The target was a phage tail assembly protein from Acetobacter orientalis, or possibly one domain of it. The site was a largely helical surface with a short loop at one side, and the binder was a 90-residue minibinder. Every structure and binding outcome described here came from computation, and none was measured.

Target sequence: MNSEATVADDLPPTLTIELDPPIEVKGGATYSELNLSEPLSGQVLNAEKHLKGNFGAAELRLYALTLVSQNSGVPMNVLRDYCPIGTLNRAANYLQRFIEAGQGTGAS

Starting binder sequence: SEVERLFEEVKERMKEVEELFDKVEKKIDNDDDSNDDKIDKLEFILLFIRVVKTRFKRIKKNHDPDNEDDLEELLDNLEFIYNLLKSLMN

Backbone model:
């Protein structure tokens, strides 16, 4: 009977992060949330292009932006220009948990 | 073997980084005046650690002679992470 609560507490299969205040793009869309789920292998491979060779903090930020943009559907420029850095980092860490478990980078 | 030495060195530095992360996290959690900036930095460092761990696990599976360059890059990353954490302790 308690299986749902146990699974959701460890690594929920989806995560919604609210954007408060919402991001309002001039003359365009309003983004009130990031809807995240287990990343597809292609999303991870594309984001990892930023991490080829010796990488530092700038490359890791680009990795996070690319990964979150692809997974959430929020355009890269919107995340780059308007998303609070703490929110971006939380989103990327959630997604990275799946990748650590070997679900997105070709690991077993 | 230089590759085996580097594997062990990465493992040791990873442990040191993870231990320091835990100390910094506890310090920030216990601080009455902790601020969002330190919390945001800690979240970024956590991502960095997770990415480095992911790459290390991948390298461990390969056992390729070319791993020396990759392992040295991980050591550079771990040194950088360690220094970031030290700056939050001060």
């Amino acid at each position: 009977m308690n299986s749902e609560a146990t699974v959701a507490d460890d690594l929920p299969p989806t995560l919604t992060i609210e954007l408060d205040p919402p991001i309002e793009v001039k003359g365009g869309a309003t983004y009130s949330e990031l809807n995240l789920s287990e990343p597809l292998s292609g999303q991870v491979l594309n984001a990892e292009k930023h991490l080829k060779g010796n990488f530092g903090a700038a490359e890791l930020r680009l990795y996070a932006l690319t990964l979150v943009s692809q997974n959430s559907g929020v355009p890269m420029n919107v995340l780059r220009d308007y998303c609070p850095i703490g929110t971006l980092n939380r989103a990327a860490n959630y997604l990275q948990r799946f990748i650590e478990a070997g679900q997105g980078t070709g690991a077993s | 073997s230089e590759v085996e030495r580097l594997f062990e060195e990465v493992k040791e530095r990873m442990k040191e980084v993870e231990e320091l992360f835990d100390k910094v996290e506890k310090k920030i959690d216990n601080d009455d005046d902790s601020n969002d900036d330190k919390i945001d930095k800690l979240e970024f460092i956590l991502l960095f650690i997770r990415v480095v761990k992911t790459r290390f696990k991948r390298i461990k599976k390969n056992h390729d002679p070319d791993n020396e360059d990759d392992l040295e890059e991980l050591l550079d990353n771990l040194e950088f992470i360690y220094n970031l954490l030290k700056s939050l302790m001060n």

In the starting model, the binder's second helix lay across the site. Its F44, L47, F48 and V51 gathered around target L60, while its E43, R50 and T54 faced a polar stretch of the target running from N89 to E100. The binder's third helix met the target loop from G53 to G56. A script chose the substitutions, and each variant was built on the current lead and compared with it.

The first variant combined N67A and E73N, both in the third helix, and was predicted to strengthen binding. Position 67 had no steady contact with the target before or after. E73 had rested against target G53 and N54, whereas the shorter asparagine kept only N54. A neutral amide may have suited this loop better than an acid, although the substitutions were not tested separately. Both were carried forward in the new lead.

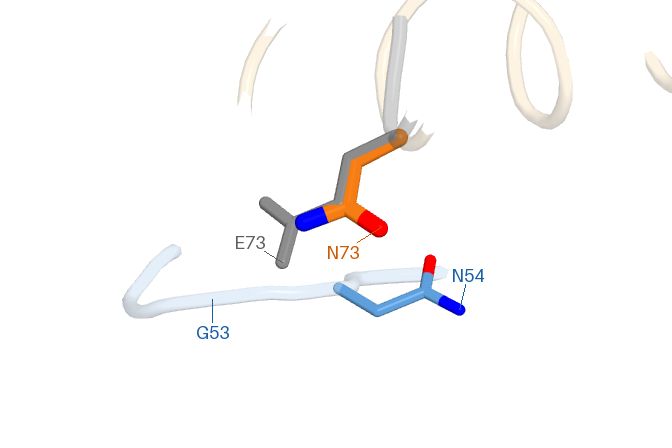
E73N beside target G53 and N54, with the old side chain in gray, the new one in orange and target residues in blue. In every panel, a dashed line is a polar contact in that particular model; only those that persist from model to model count as bonds in the text.

Next came L47E, K53E and K61F, which together were predicted to weaken binding. L47 had been nestled among target L60, A92, N93 and Q96; glutamate reached less of that patch and put a charge beside nonpolar side chains. Binder K53, also in the second helix, had formed a salt bridge with target E100, and its replacement set acid against acid. Either could have been costly. In the binder's loop, F61 only brushed target Q103 and A107. The lead stayed as it was.

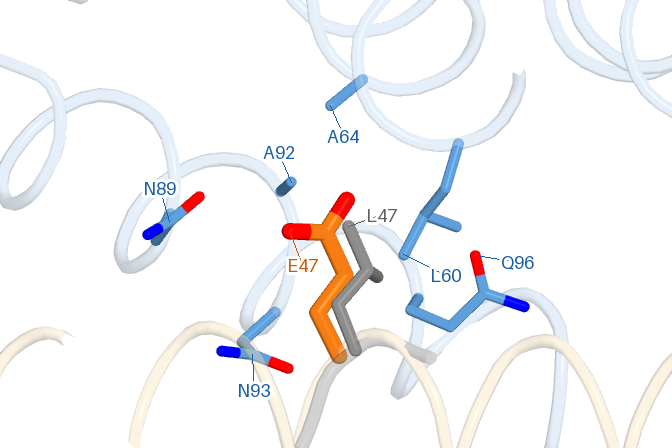
L47E among target L60, A64, N89, A92, N93 and Q96.

Predicted binding also weakened with K57R, N77V and I81A. In the lead, N77 on the third helix made a hydrogen bond to the backbone of target F55. Valine still touched F55 but had no polar group to keep that bond, a plausible source of the loss. R57 merely skimmed target E100, Q103 and G104, and position 81 had no steady target contact in either form.

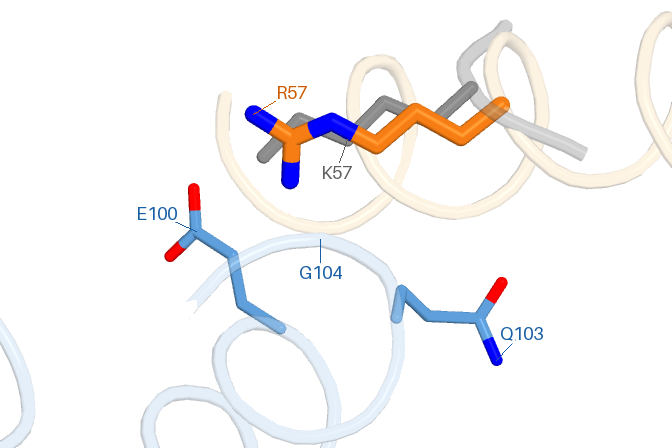
K57R near target E100, Q103 and G104.

With F44L, R50K and K61A, binding was predicted to weaken sharply. The ring of F44 had spanned target A57, L60 and N89, but leucine reached only L60. R50 had made a hydrogen bond to target N93 and a salt bridge to E100, and lysine kept neither, despite its positive charge. Arginine's broad, branched tip may have been needed to serve both partners. A61 also lost the lysine's contact with target A107, so the blame could not be placed on one change.

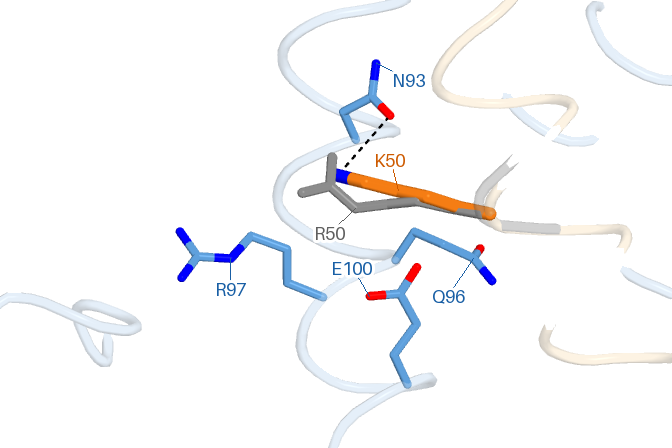
R50K with target N93, Q96, R97 and E100.

F44W, L46M and F48M, all in the second helix, weakened predicted binding. Tryptophan kept the partners of F44 and added target R61, while M46 stayed on N93 and reached the target's M1. But where F48 had covered target F55, G56 and L60, methionine met only L60. The hydrogen bonds from binder R50 and N77 disappeared too. The added contacts evidently did not make up for what was lost.

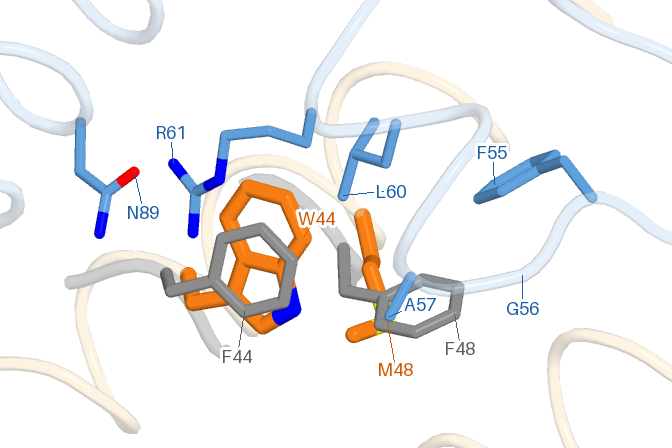
F44W and F48M with target F55, G56, A57, L60, R61 and N89.

A large weakening was predicted for F44M, R50F and K57E. Methionine only grazed target L60 and N89, leaving much of the old ring's surface uncovered. F50 lay along target Q96, R97 and E100 but could supply neither arginine's hydrogen bond nor its salt bridge. Position 57 remained at the fringe, so positions 44 and 50 were the likelier causes.

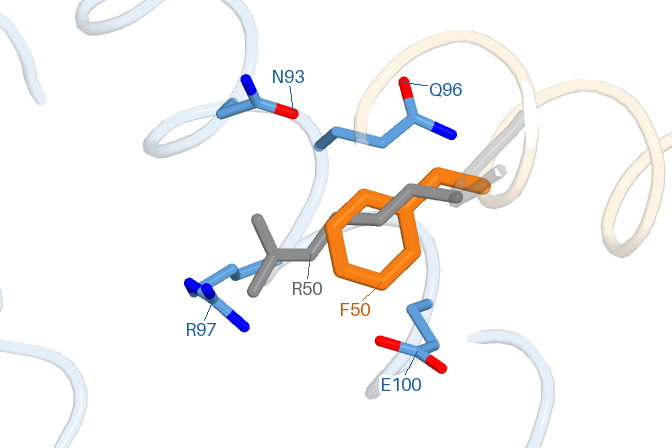
R50F with target N93, Q96, R97 and E100.

The pair R55L and F80Y left predicted binding about the same. Leucine, near the end of the second helix, kept the contact with target F55 but gave up arginine's hydrogen bond to the backbone of target L51. On the third helix, Y80 reached target A57, which F80 had not steadily touched. The changes may have offset each other, or both mattered little. Neither was adopted from this variant.

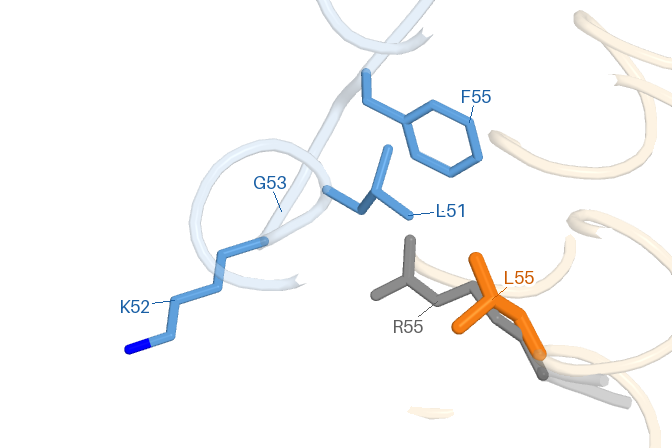
R55L near target L51, K52, G53 and F55.

R55L returned with K57R and L74Y, and this combination was predicted to strengthen binding. L55 now lay against both L51 and F55 of the target. Tyrosine at 74, in the third helix, reached F55 where leucine had made no steady contact. R57 only skirted target E100 and Q103, although nearby binder T54 gained a backbone hydrogen bond with Q103. Enclosing the F55 ring between leucine and tyrosine was a reasonable explanation, but no single substitution could claim the credit. All three entered the current lead.

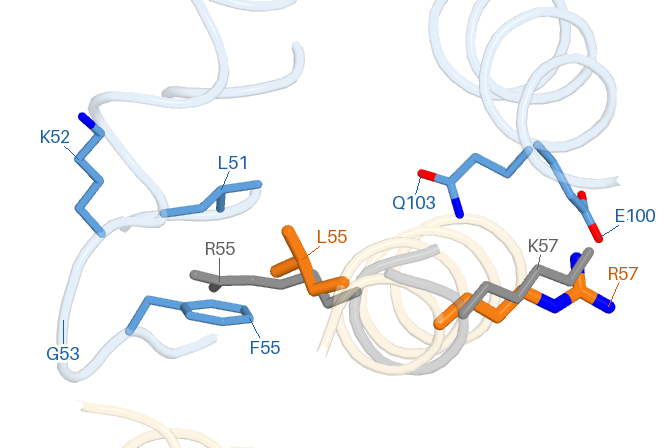
R55L and K57R with target L51, K52, G53, F55, E100 and Q103.

Against that lead, E25R, V52M and N77V were predicted to weaken binding. Position 25, in the first helix, had no steady target contact. M52 leaned on target F55 more fully than valine had, yet V77 again lost the hydrogen bond to that residue's backbone, and the one from binder N73 went as well. This suggested that nonpolar contact with the ring could not replace polar recognition of the loop.

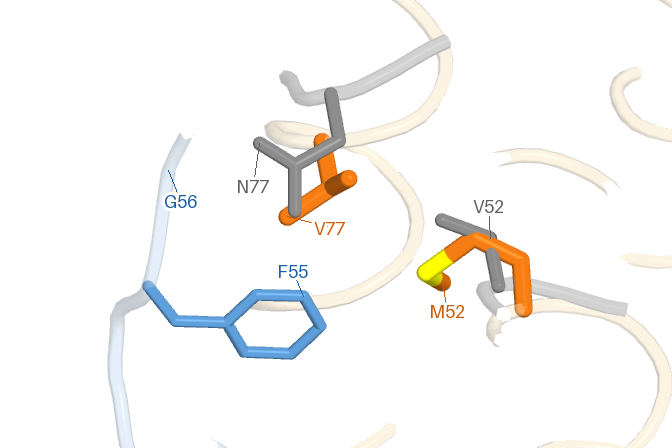
N77V and V52M beside target F55 and G56.

D40Y, F44V and T54N, spread along the second helix, produced a steep drop in predicted binding. Y40 settled against target G86, which aspartate had hardly reached. The small V44, however, lost target A57 and scarcely met L60 and N89. N54 of the binder made a hydrogen bond to target Q103 but lacked threonine's bond to Q96. The loss of the ring at 44 fitted the earlier results, though the other changes may have contributed.

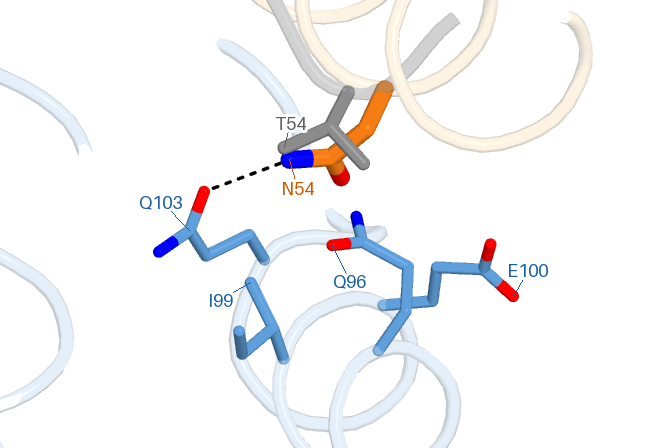
T54N with target Q96, I99, E100 and Q103.

For E43D with I59T, predicted binding was much weaker. The shorter aspartate lost glutamate's side-chain hydrogen bond to target N93 and its contact with R90, while the backbone bond to N93 remained. Position 59, in the binder's loop, had no steady target contact either way. Replacing isoleucine there might have disturbed the binder's own structure, but the contacts did not establish why the drop was so large.

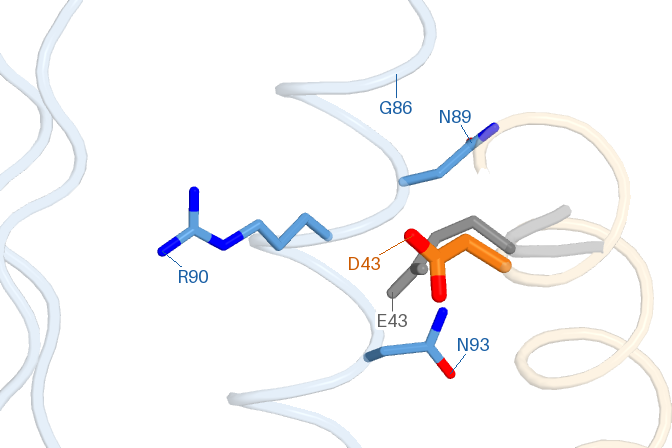
E43D with target G86, N89, R90 and N93.

The combination L47F, K60A and N77V was predicted to weaken binding greatly. F47 reached target Y63 and A64 but left L60, and binder F44 came away from both A57 and L60. The bulkier ring may have pushed its neighbor off the nonpolar patch. V77 once more lacked the bond to the target's F55 backbone, while binder position 60, in the loop, had no steady contact before or after.

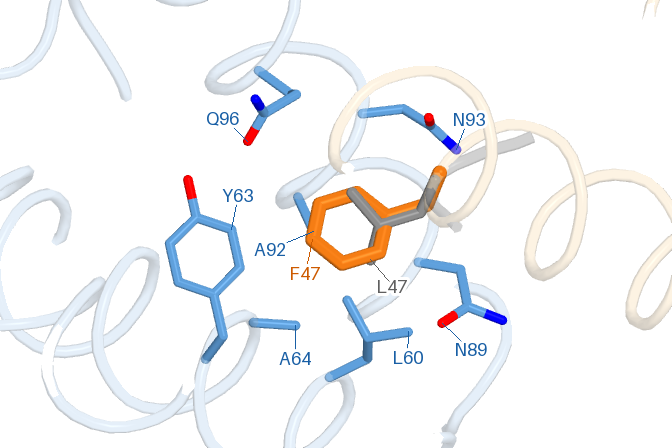
L47F among target L60, Y63, A64, N89, A92, N93 and Q96.

E43H, L46R and K60R made little difference to predicted binding. Histidine kept only the backbone hydrogen bond to target N93, R46 rested on N93 as leucine had, and R60 stayed clear of the target. Binder D40 regained a backbone bond with target N89. Glutamate's side-chain contacts at 43 thus appeared dispensable, at least in this company. The lead was retained.

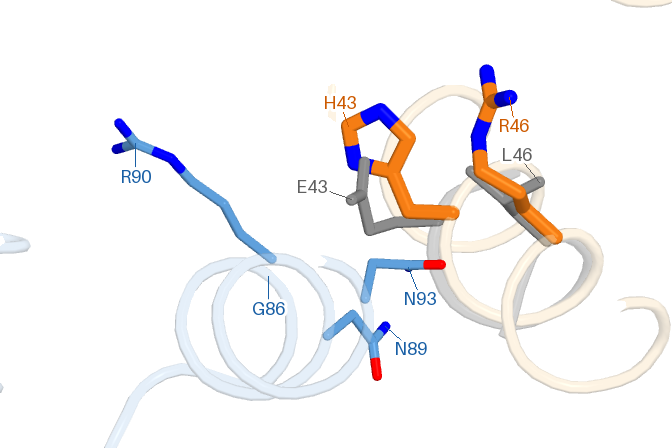
E43H and L46R with target G86, N89, R90 and N93.

Binding was predicted to weaken severely with F44L, R50E and N73S. Leucine made only glancing contact with target L60 and N89. E50 lost the hydrogen bond to target N93 and replaced the salt bridge with a like charge beside E100. S73 still bonded to target N54, but neither it nor binder N77 held the F55 backbone. Each part of the site had lost something, which probably explained the size of the drop.

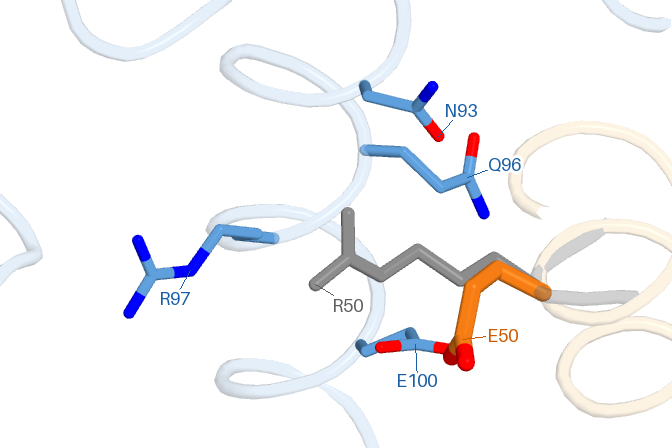
R50E with target N93, Q96, R97 and E100.

L47F and N77V, this time without K60A, again weakened predicted binding greatly. As before, F47 shifted toward target Y63 and A64, binder F44 lost A57 and L60, and V77 lacked the backbone bond. K60A was therefore not needed for the loss. Since other variants carrying N77V had fallen less, L47F probably added a penalty of its own.

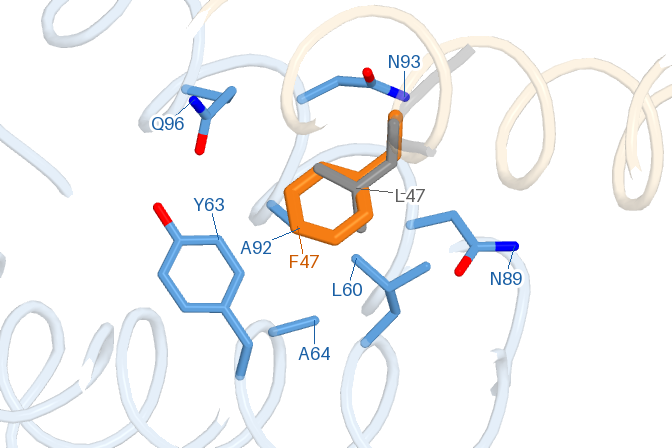
L47F with target L60, Y63, A64, N89, A92, N93 and Q96.

E43D paired with T54V left predicted binding essentially unchanged, and the lead stood. D43 kept just the backbone bond to target N93. Valine, similar in shape to threonine, gave up the hydrogen bonds to target Q96 and Q103 but lay against E100 and Q103. Those bonds did not seem essential. The result also pointed to I59T as the cause of the earlier drop with E43D, unless T54V was compensating here.

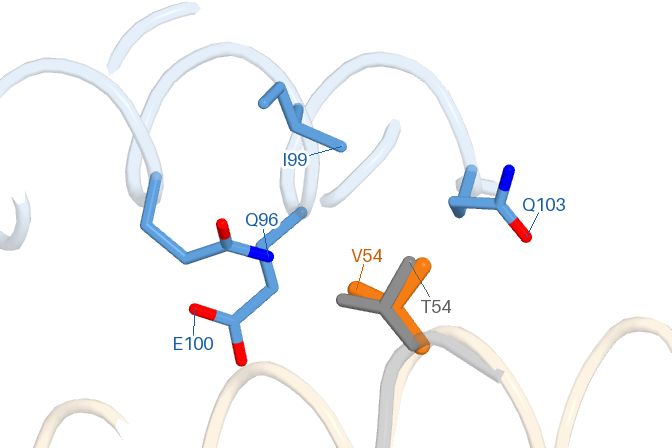
T54V with target Q96, I99, E100 and Q103.

The best design overall carried R55L, K57R, N67A, E73N and L74Y. It was predicted to bind more strongly than the start, and its interface was modelled with confidence.

Final binder sequence: SEVERLFEEVKERMKEVEELFDKVEKKIDNDDDSNDDKIDKLEFILLFIRVVKTLFRRIKKNHDPDAEDDLENYLDNLEFIYNLLKSLMN

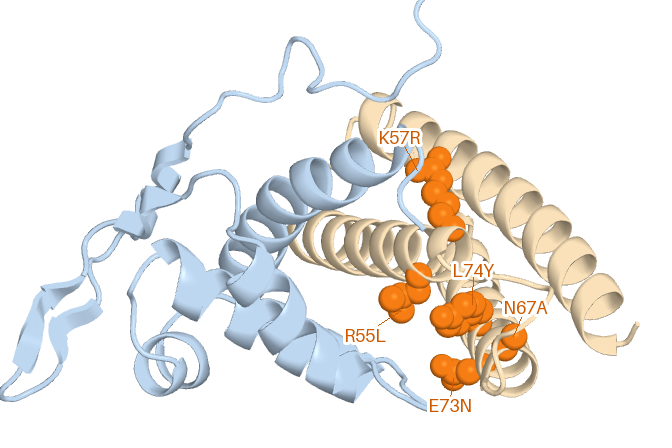
The final complex, with the target in pale blue, the binder in pale orange and side chains that differ from the start as orange spheres.

So what did this target want from a binder? With the caution that substitutions always came in groups, the predictions favored a closely fitted nonpolar core around target L60: phenylalanine at binder positions 44 and 48, leucine at 47 and the unaltered valine at 51. They favored arginine at 50, linking target N93 and E100, although it was only ever replaced together with F44. Around target F55, they favored leucine at 55 and tyrosine at 74 for the ring, and asparagines at 73 and 77 for the loop's polar groups. Positions 43, 46 and 54 appeared more tolerant. The predictions argued against smaller side chains at 44, a charge or a ring at 47, acids facing target E100, valine at 77 and, more tentatively, threonine in place of the binder's I59.